Interviewer: How does a binder grip a surface where an exposed, glycine-rich loop lies beside helices mixing charged and nonpolar side chains? That is the problem at this site on a bacterial SnoaL-like domain-containing protein.

Target: MTLMRVPAAALVTLTLLMTQPTGTAMAQPHSETETRNLATVHAGFESWRAGTGSPYDALADDATWEIVGNSAASRVYSGKEDFLTNVIRPFNARMSQRLIPQIRDIYADGDTVVVFFDAEGTARDGIPYRNTYAWFLTLNDGQIVKAAAFFDAVAFNDLWQRVPA

Starting minibinder, 82 residues: MDEELEEFKNMKFSPETAERIYEQFRDFFEENGLNVSPEAIQKMTAEQLYNLIRTYSFDDEEREVAYELLEELLEEQAEEEQ

Modelled complex:
Amino acid sequence: MTLMRVPAAALVTLTLLMTQPTGTAMAQPHSETETRNLATVHAGFESWRAGTGSPYDALADDATWEIVGNSAASRVYSGKEDFLTNVIRPFNARMSQRLIPQIRDIYADGDTVVVFFDAEGTARDGIPYRNTYAWFLTLNDGQIVKAAAFFDAVAFNDLWQRVPA
Amino acid sequence: MDEELEEFKNMKFSPETAERIYEQFRDFFEENGLNVSPEAIQKMTAEQLYNLIRTYSFDDEEREVAYELLEELLEEQAEEEQ
């Protein structure tokens, strides 16, 4: 009366359940666009980490980049070259060992990818620079057209003010 | 990327051109801690190498010389592949 339980066939059923393709019949966590955007951004971070590519490869020439918050570099940069000239090259000039990222998590929602990551390098005065970042990247046709970056402004300002470019 | 190099942005590098780039840009790669071997260059497009040059520290004059050299090497490779 109470033993309408799954019998020894349950072990076979469990094996079959582990082999059944249920993913195609269920809603997918990401669209095709989201999947492509995740792959694009993840590949950029892999090449950045490896030292074989620029993290800004996918940045469109006219993209906007906002550094959020109240750091010494916080504003909206209008175009890839504005951002590279006024932030990235001056940052890299302060470093004896380049900034290397380590992704904590990566997310996609519509056209936006969010990368939550740590990064570290060594300043030219030998002091480590460590920070944690969230990049909100809006993509269109495989290019980043808009970005907003949040990071620890205390750590950034310490580097920026302590080490001349 | 300037207008002349726009034509080449998706071009890949031959093994010979990759070696020449490596020889010419070795100090730049080493000074910036970049792991760019001739094999890595062969996996890049011209646009990707341009973006490395744009991203890492060159003064304005050195950066312009680097662009001109890259353009010359791409033109030579394109002519050889014609």

Designer: It needs to combine hydrogen bonds with close packing. All structures here, and all verdicts on stronger, weaker or unchanged binding, are computational predictions rather than measurements. Each round is compared with the baseline, the best design so far.

Interviewer: What about lysine in place of binder Leu34, with valine in place of Arg54?

Designer: Loop residue Leu34 rests on target Gly51. Arg54, in helix 4, touches target Lys80 and Leu84, pairs with Glu81 and hydrogen-bonds through its backbone to Arg89. The pair scores far below the baseline. No reliable pose emerges, and neither swap can be blamed alone.

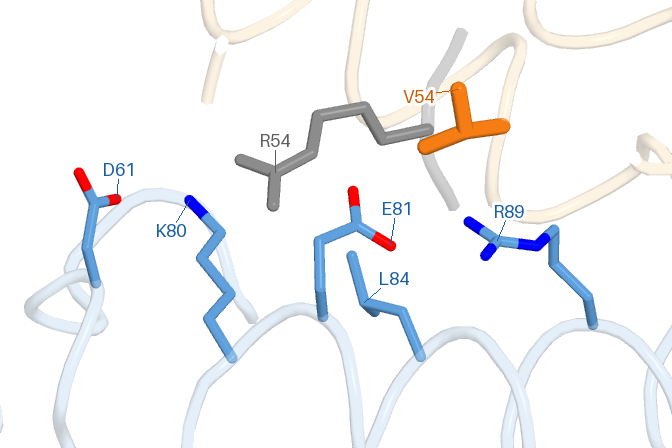
Valine in place of Arg54 near target Lys80, Glu81 and Leu84, with the old side chain gray, the new orange and target residues blue. The close-ups each come from a single predicted structure, whose polar contacts are dashed; only those that persist from model to model count as bonds in the text.

Interviewer: And leucine in place of Asn51, in helix 4?

Designer: Asn51 hydrogen-bonds to target Asp57 and Lys80. The swap is predicted to be very damaging, leaving the binder's placement uncertain. Leucine's side chain cannot make those bonds, which probably explains it.

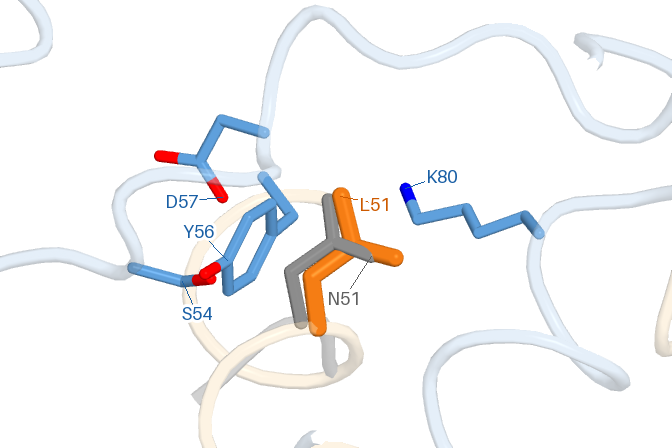
Leucine in place of Asn51, overlaid on the earlier pose near target Asp57 and Lys80.

Interviewer: Tyrosine in place of Ala40, with leucine in place of Thr55?

Designer: Ala40, in helix 3, has no steady contact. Thr55, in helix 4, hydrogen-bonds to target Ser54, lies against target Tyr56 and bonds through its backbone to Asn92. The calculation strongly disfavors the pair and gives no dependable pose. Either larger side chain could be responsible.

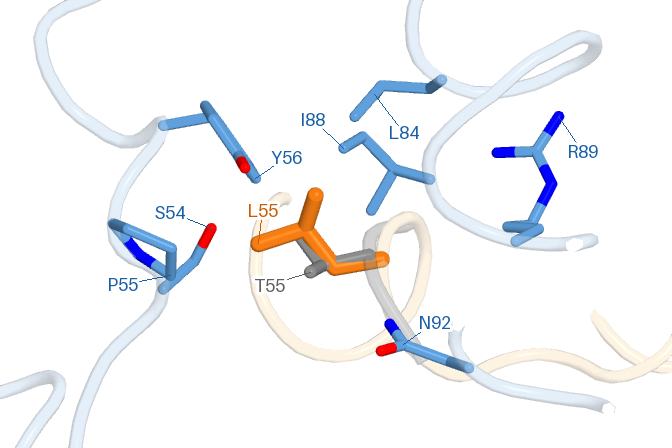
Leucine in place of Thr55, overlaid on the earlier pose near target Ser54, Tyr56 and Asn92.

Interviewer: What about just isoleucine in place of Thr55, the partner of target Ser54?

Designer: It is far inferior by the score, again without a trustworthy pose. Isoleucine keeps threonine's branching but replaces its hydroxyl with a larger nonpolar group, so this spot seems to need a small hydrogen-bonding residue.

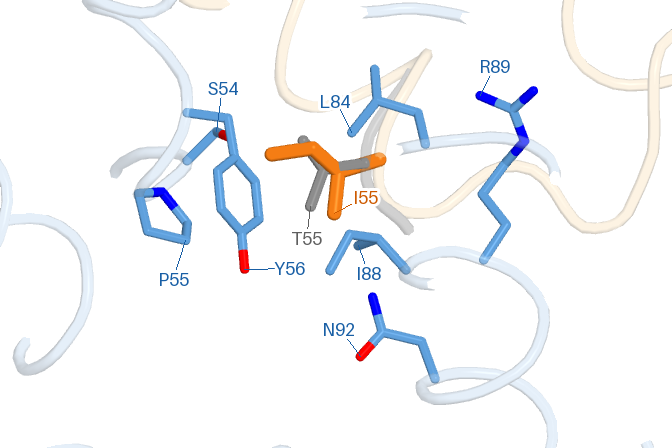
Isoleucine in place of Thr55, overlaid on the earlier pose near target Ser54, Tyr56 and Asn92.

Interviewer: And valine in place of Ala40, which lacks a steady partner?

Designer: That is computed to be favorable and becomes the baseline. Valine reaches target Thr52, probably adding useful packing, although binder Tyr56 loses touch with target Arg98.

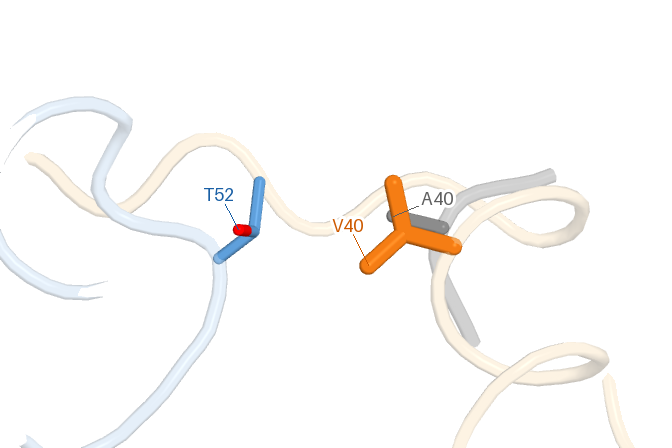
Valine in place of Ala40 beside target Thr52.

Interviewer: Tyrosine in place of Met1?

Designer: Met1, at the binder's tip, makes no lasting contact. The swap scores level with the baseline and is not kept. Tyrosine finds no partner either.

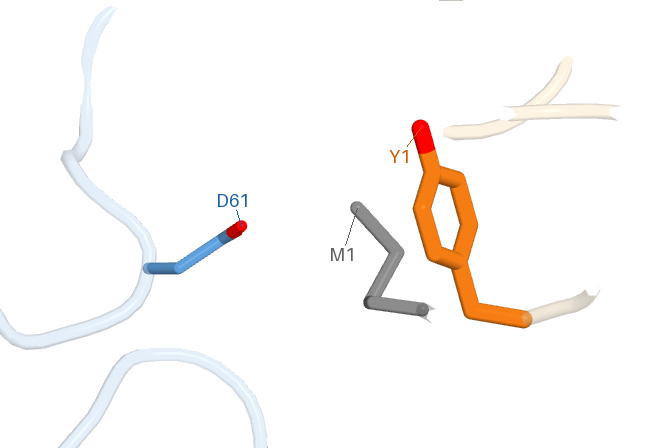
Tyrosine in place of Met1, with target Asp61 shown.

Interviewer: Tyrosine in place of Asn35?

Designer: This loop asparagine hydrogen-bonds to the backbone of target Ala50, while its own backbone bonds to Gly51's. The swap is computed to be highly unfavorable. Only the Gly51 bond survives, so losing the Ala50 bond may matter in this design.

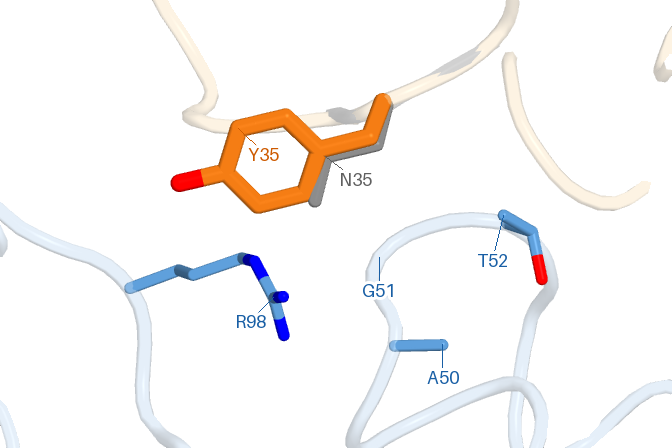
Tyrosine in place of Asn35 near target Ala50 and Gly51.

Interviewer: Lysine in place of Gln48, with glutamine in place of Arg54?

Designer: Gln48, in helix 4, only grazes target Asp57. Arg54 pairs with target Glu81 but sits near the positive Lys80. Together the swaps score above the baseline, and both are carried forward. Lys48 forms a salt bridge with target Asp57. Gln54 gives up the Glu81 bridge but keeps the contacts with target Leu84 and Arg89. The new bridge, less repulsion from Lys80, or both could explain the gain.

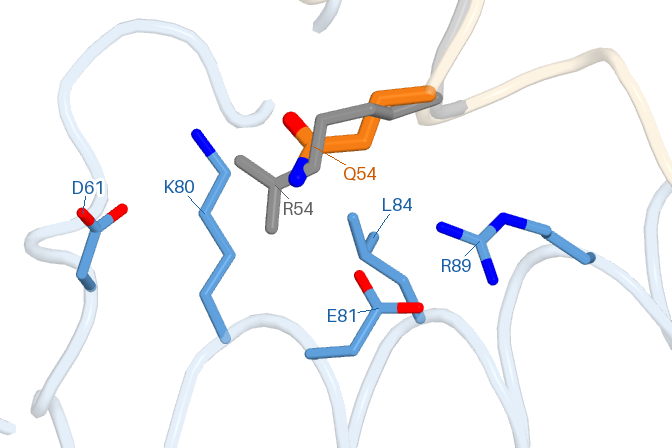
Glutamine in place of Arg54 near target Lys80, Glu81, Leu84 and Arg89.

Interviewer: Tyrosine in place of Leu34, with glutamate in place of Gln54?

Designer: Leu34 touches target Gly51, and Gln54 meets target Leu84 and Arg89. This round falls far below the baseline in score. Tyr34 adds packing on target Arg98, and Glu54 pairs with target Lys80 but approaches the negative Glu81. Elsewhere, binder Met44 reaches target Thr52, while binder Asn35 loses its bond to target Ala50 and binder Phe58 leaves target Pro90. Repulsion or a disturbed loop might outweigh the added contacts.

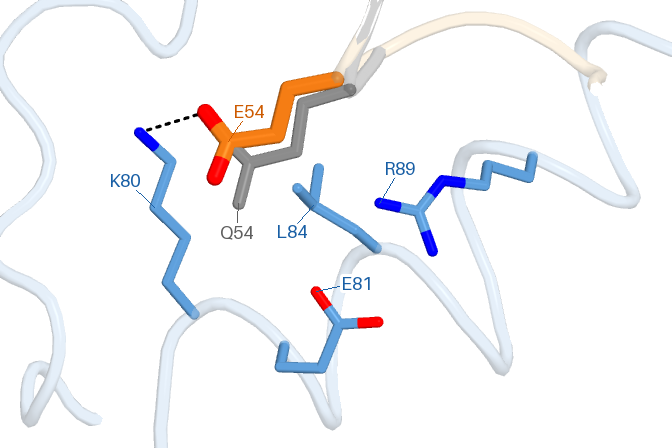
Glutamate in place of Gln54 near target Lys80 and Glu81.

Interviewer: Phenylalanine in place of both binder Tyr56 and Tyr67?

Designer: Tyr56, in helix 4, leans on target Asn92, and Tyr67, in helix 5, brushes target Arg89. The pair is disfavored by the calculation. Phe56 touches target Asn92 and Arg98, Phe67 has no steady partner, and binder Gln54 gains a bond to target Glu81. These contacts don't readily explain the decline.

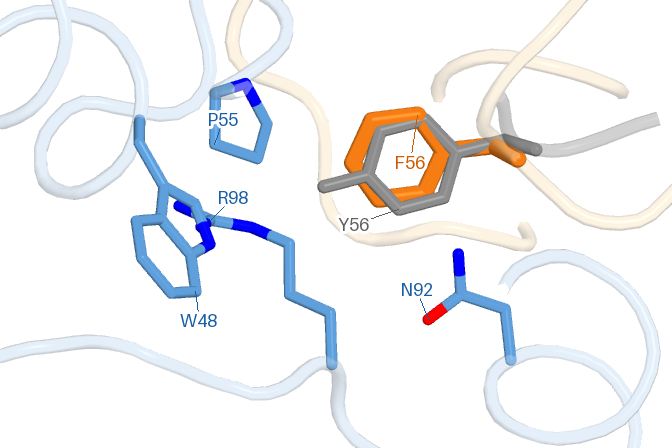
Phenylalanine in place of binder Tyr56 near target Asn92 and Arg98.

Interviewer: Isoleucine in place of Val36?

Designer: This loop valine skims target Gly51 and Thr52. The swap is predicted to be tolerated, without gain, so the baseline stays. Isoleucine settles against Thr52, apparently adding little.

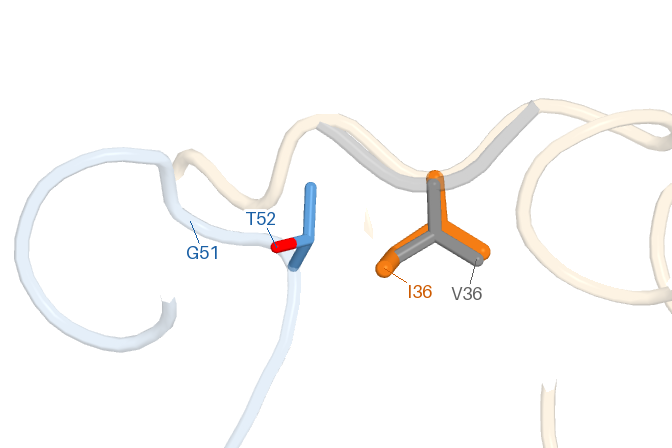
Isoleucine in place of Val36 beside target Gly51 and Thr52.

Interviewer: Aspartate in place of Phe58?

Designer: From its loop, Phe58 covers target Arg89, Pro90, Ala93 and Ala165. The swap scores about the same and is set aside. Aspartate only grazes Arg89 and Ala93, suggesting the ring contributes less than its contacts imply.

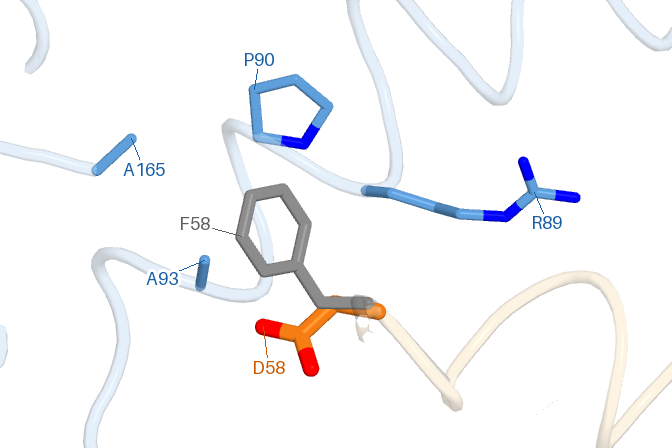
Aspartate in place of Phe58 near target Arg89, Pro90, Ala93 and Ala165.

Interviewer: Asparagine in place of Lys48, which pairs with target Asp57?

Designer: It is computed to be neutral, so lysine stays. Asparagine hardly reaches Asp57, while binder Gln54 gains a hydrogen bond to target Glu81. The salt bridge seems dispensable, or the new bond compensates.

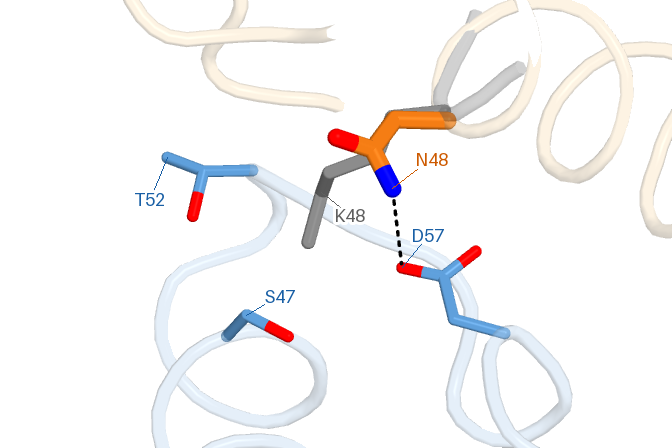
Asparagine in place of Lys48 near target Asp57.

Interviewer: On this baseline, what about tyrosine in place of Asn35, still bonded to target Ala50 and Gly51?

Designer: Here it is predicted to be tolerated, though not adopted. Again only the Gly51 backbone bond remains, so local contacts don't explain the different outcome. Perhaps the swaps at binder positions 48 and 54 make the loss easier to absorb.

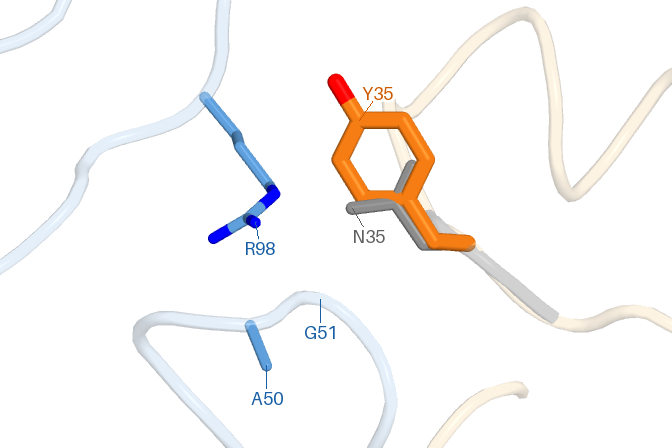
Tyrosine in place of Asn35 near target Ala50, Gly51 and Arg98.

Interviewer: Asparagine in place of Phe58, the ring over target Pro90 and its neighbors?

Designer: The calculation rates it about equal, and the baseline holds. Asparagine touches target Arg89 and Ala93, and binder Gln54 bonds to target Glu81. Again the ring appears optional.

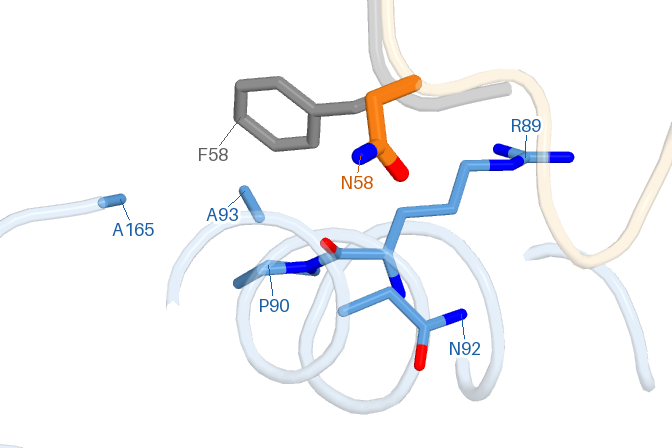
Asparagine in place of Phe58 near target Arg89 and Ala93.

Interviewer: Asparagine in place of binder Tyr56, with leucine in place of Phe58?

Designer: Tyr56 rests on target Asn92, and Phe58 on the patch around target Pro90. The combination is predicted to be severely damaging. Asn56 scarcely meets Asn92, Leu58 has no steady contact, and binder Leu52 comes off target Ser54. Since position 58 accepts other swaps, losing Tyr56 is the likelier cause, but no round isolates it.

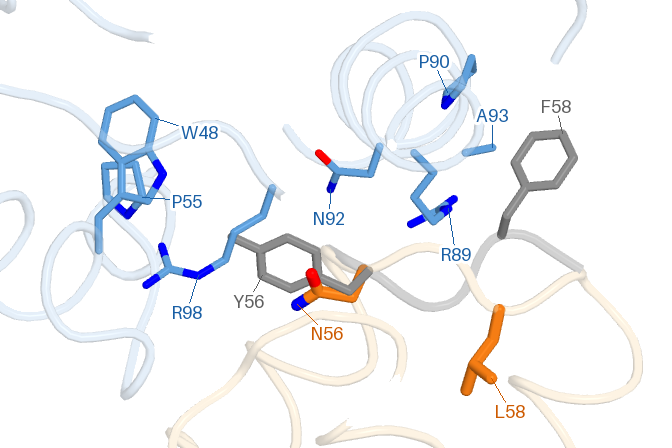
Asparagine in place of Tyr56 and leucine in place of Phe58 near target Pro90, Asn92 and Ala93.

Interviewer: Which design comes out best overall?

Designer: The one with valine in place of Ala40, lysine in place of Gln48 and glutamine in place of Arg54. It scores far above the start, with a confidently predicted interface.

Final design: MDEELEEFKNMKFSPETAERIYEQFRDFFEENGLNVSPEVIQKMTAEKLYNLIQTYSFDDEEREVAYELLEELLEEQAEEEQ

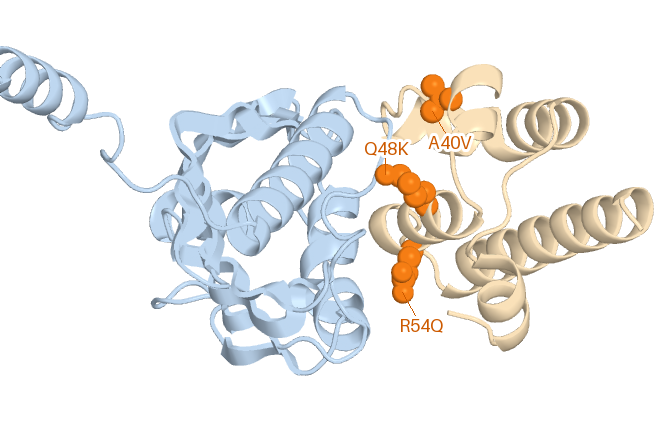
The final complex, with the target pale blue, the binder pale orange and its changed side chains, Val40, Lys48 and Gln54, as orange spheres.

Interviewer: So what does this target want from a binder?

Designer: The predictions favor compact polar anchors on helix 4: Asn51 facing target Asp57 and Thr55 facing target Ser54. They favor valine at binder position 40 against target Thr52, and neutral Gln54 between opposite target charges together with Lys48, whose charge seems optional. Binder Leu34 and Asn35 hold the target's glycine-rich loop, though Asn35's importance depends on context. Position 58 accepts small polar residues.

They argue against nonpolar replacements at binder positions 51 and 55. More tentatively, since these swaps come in pairs, they favor keeping binder Leu34 and Tyr56 and avoiding valine or glutamate at 54.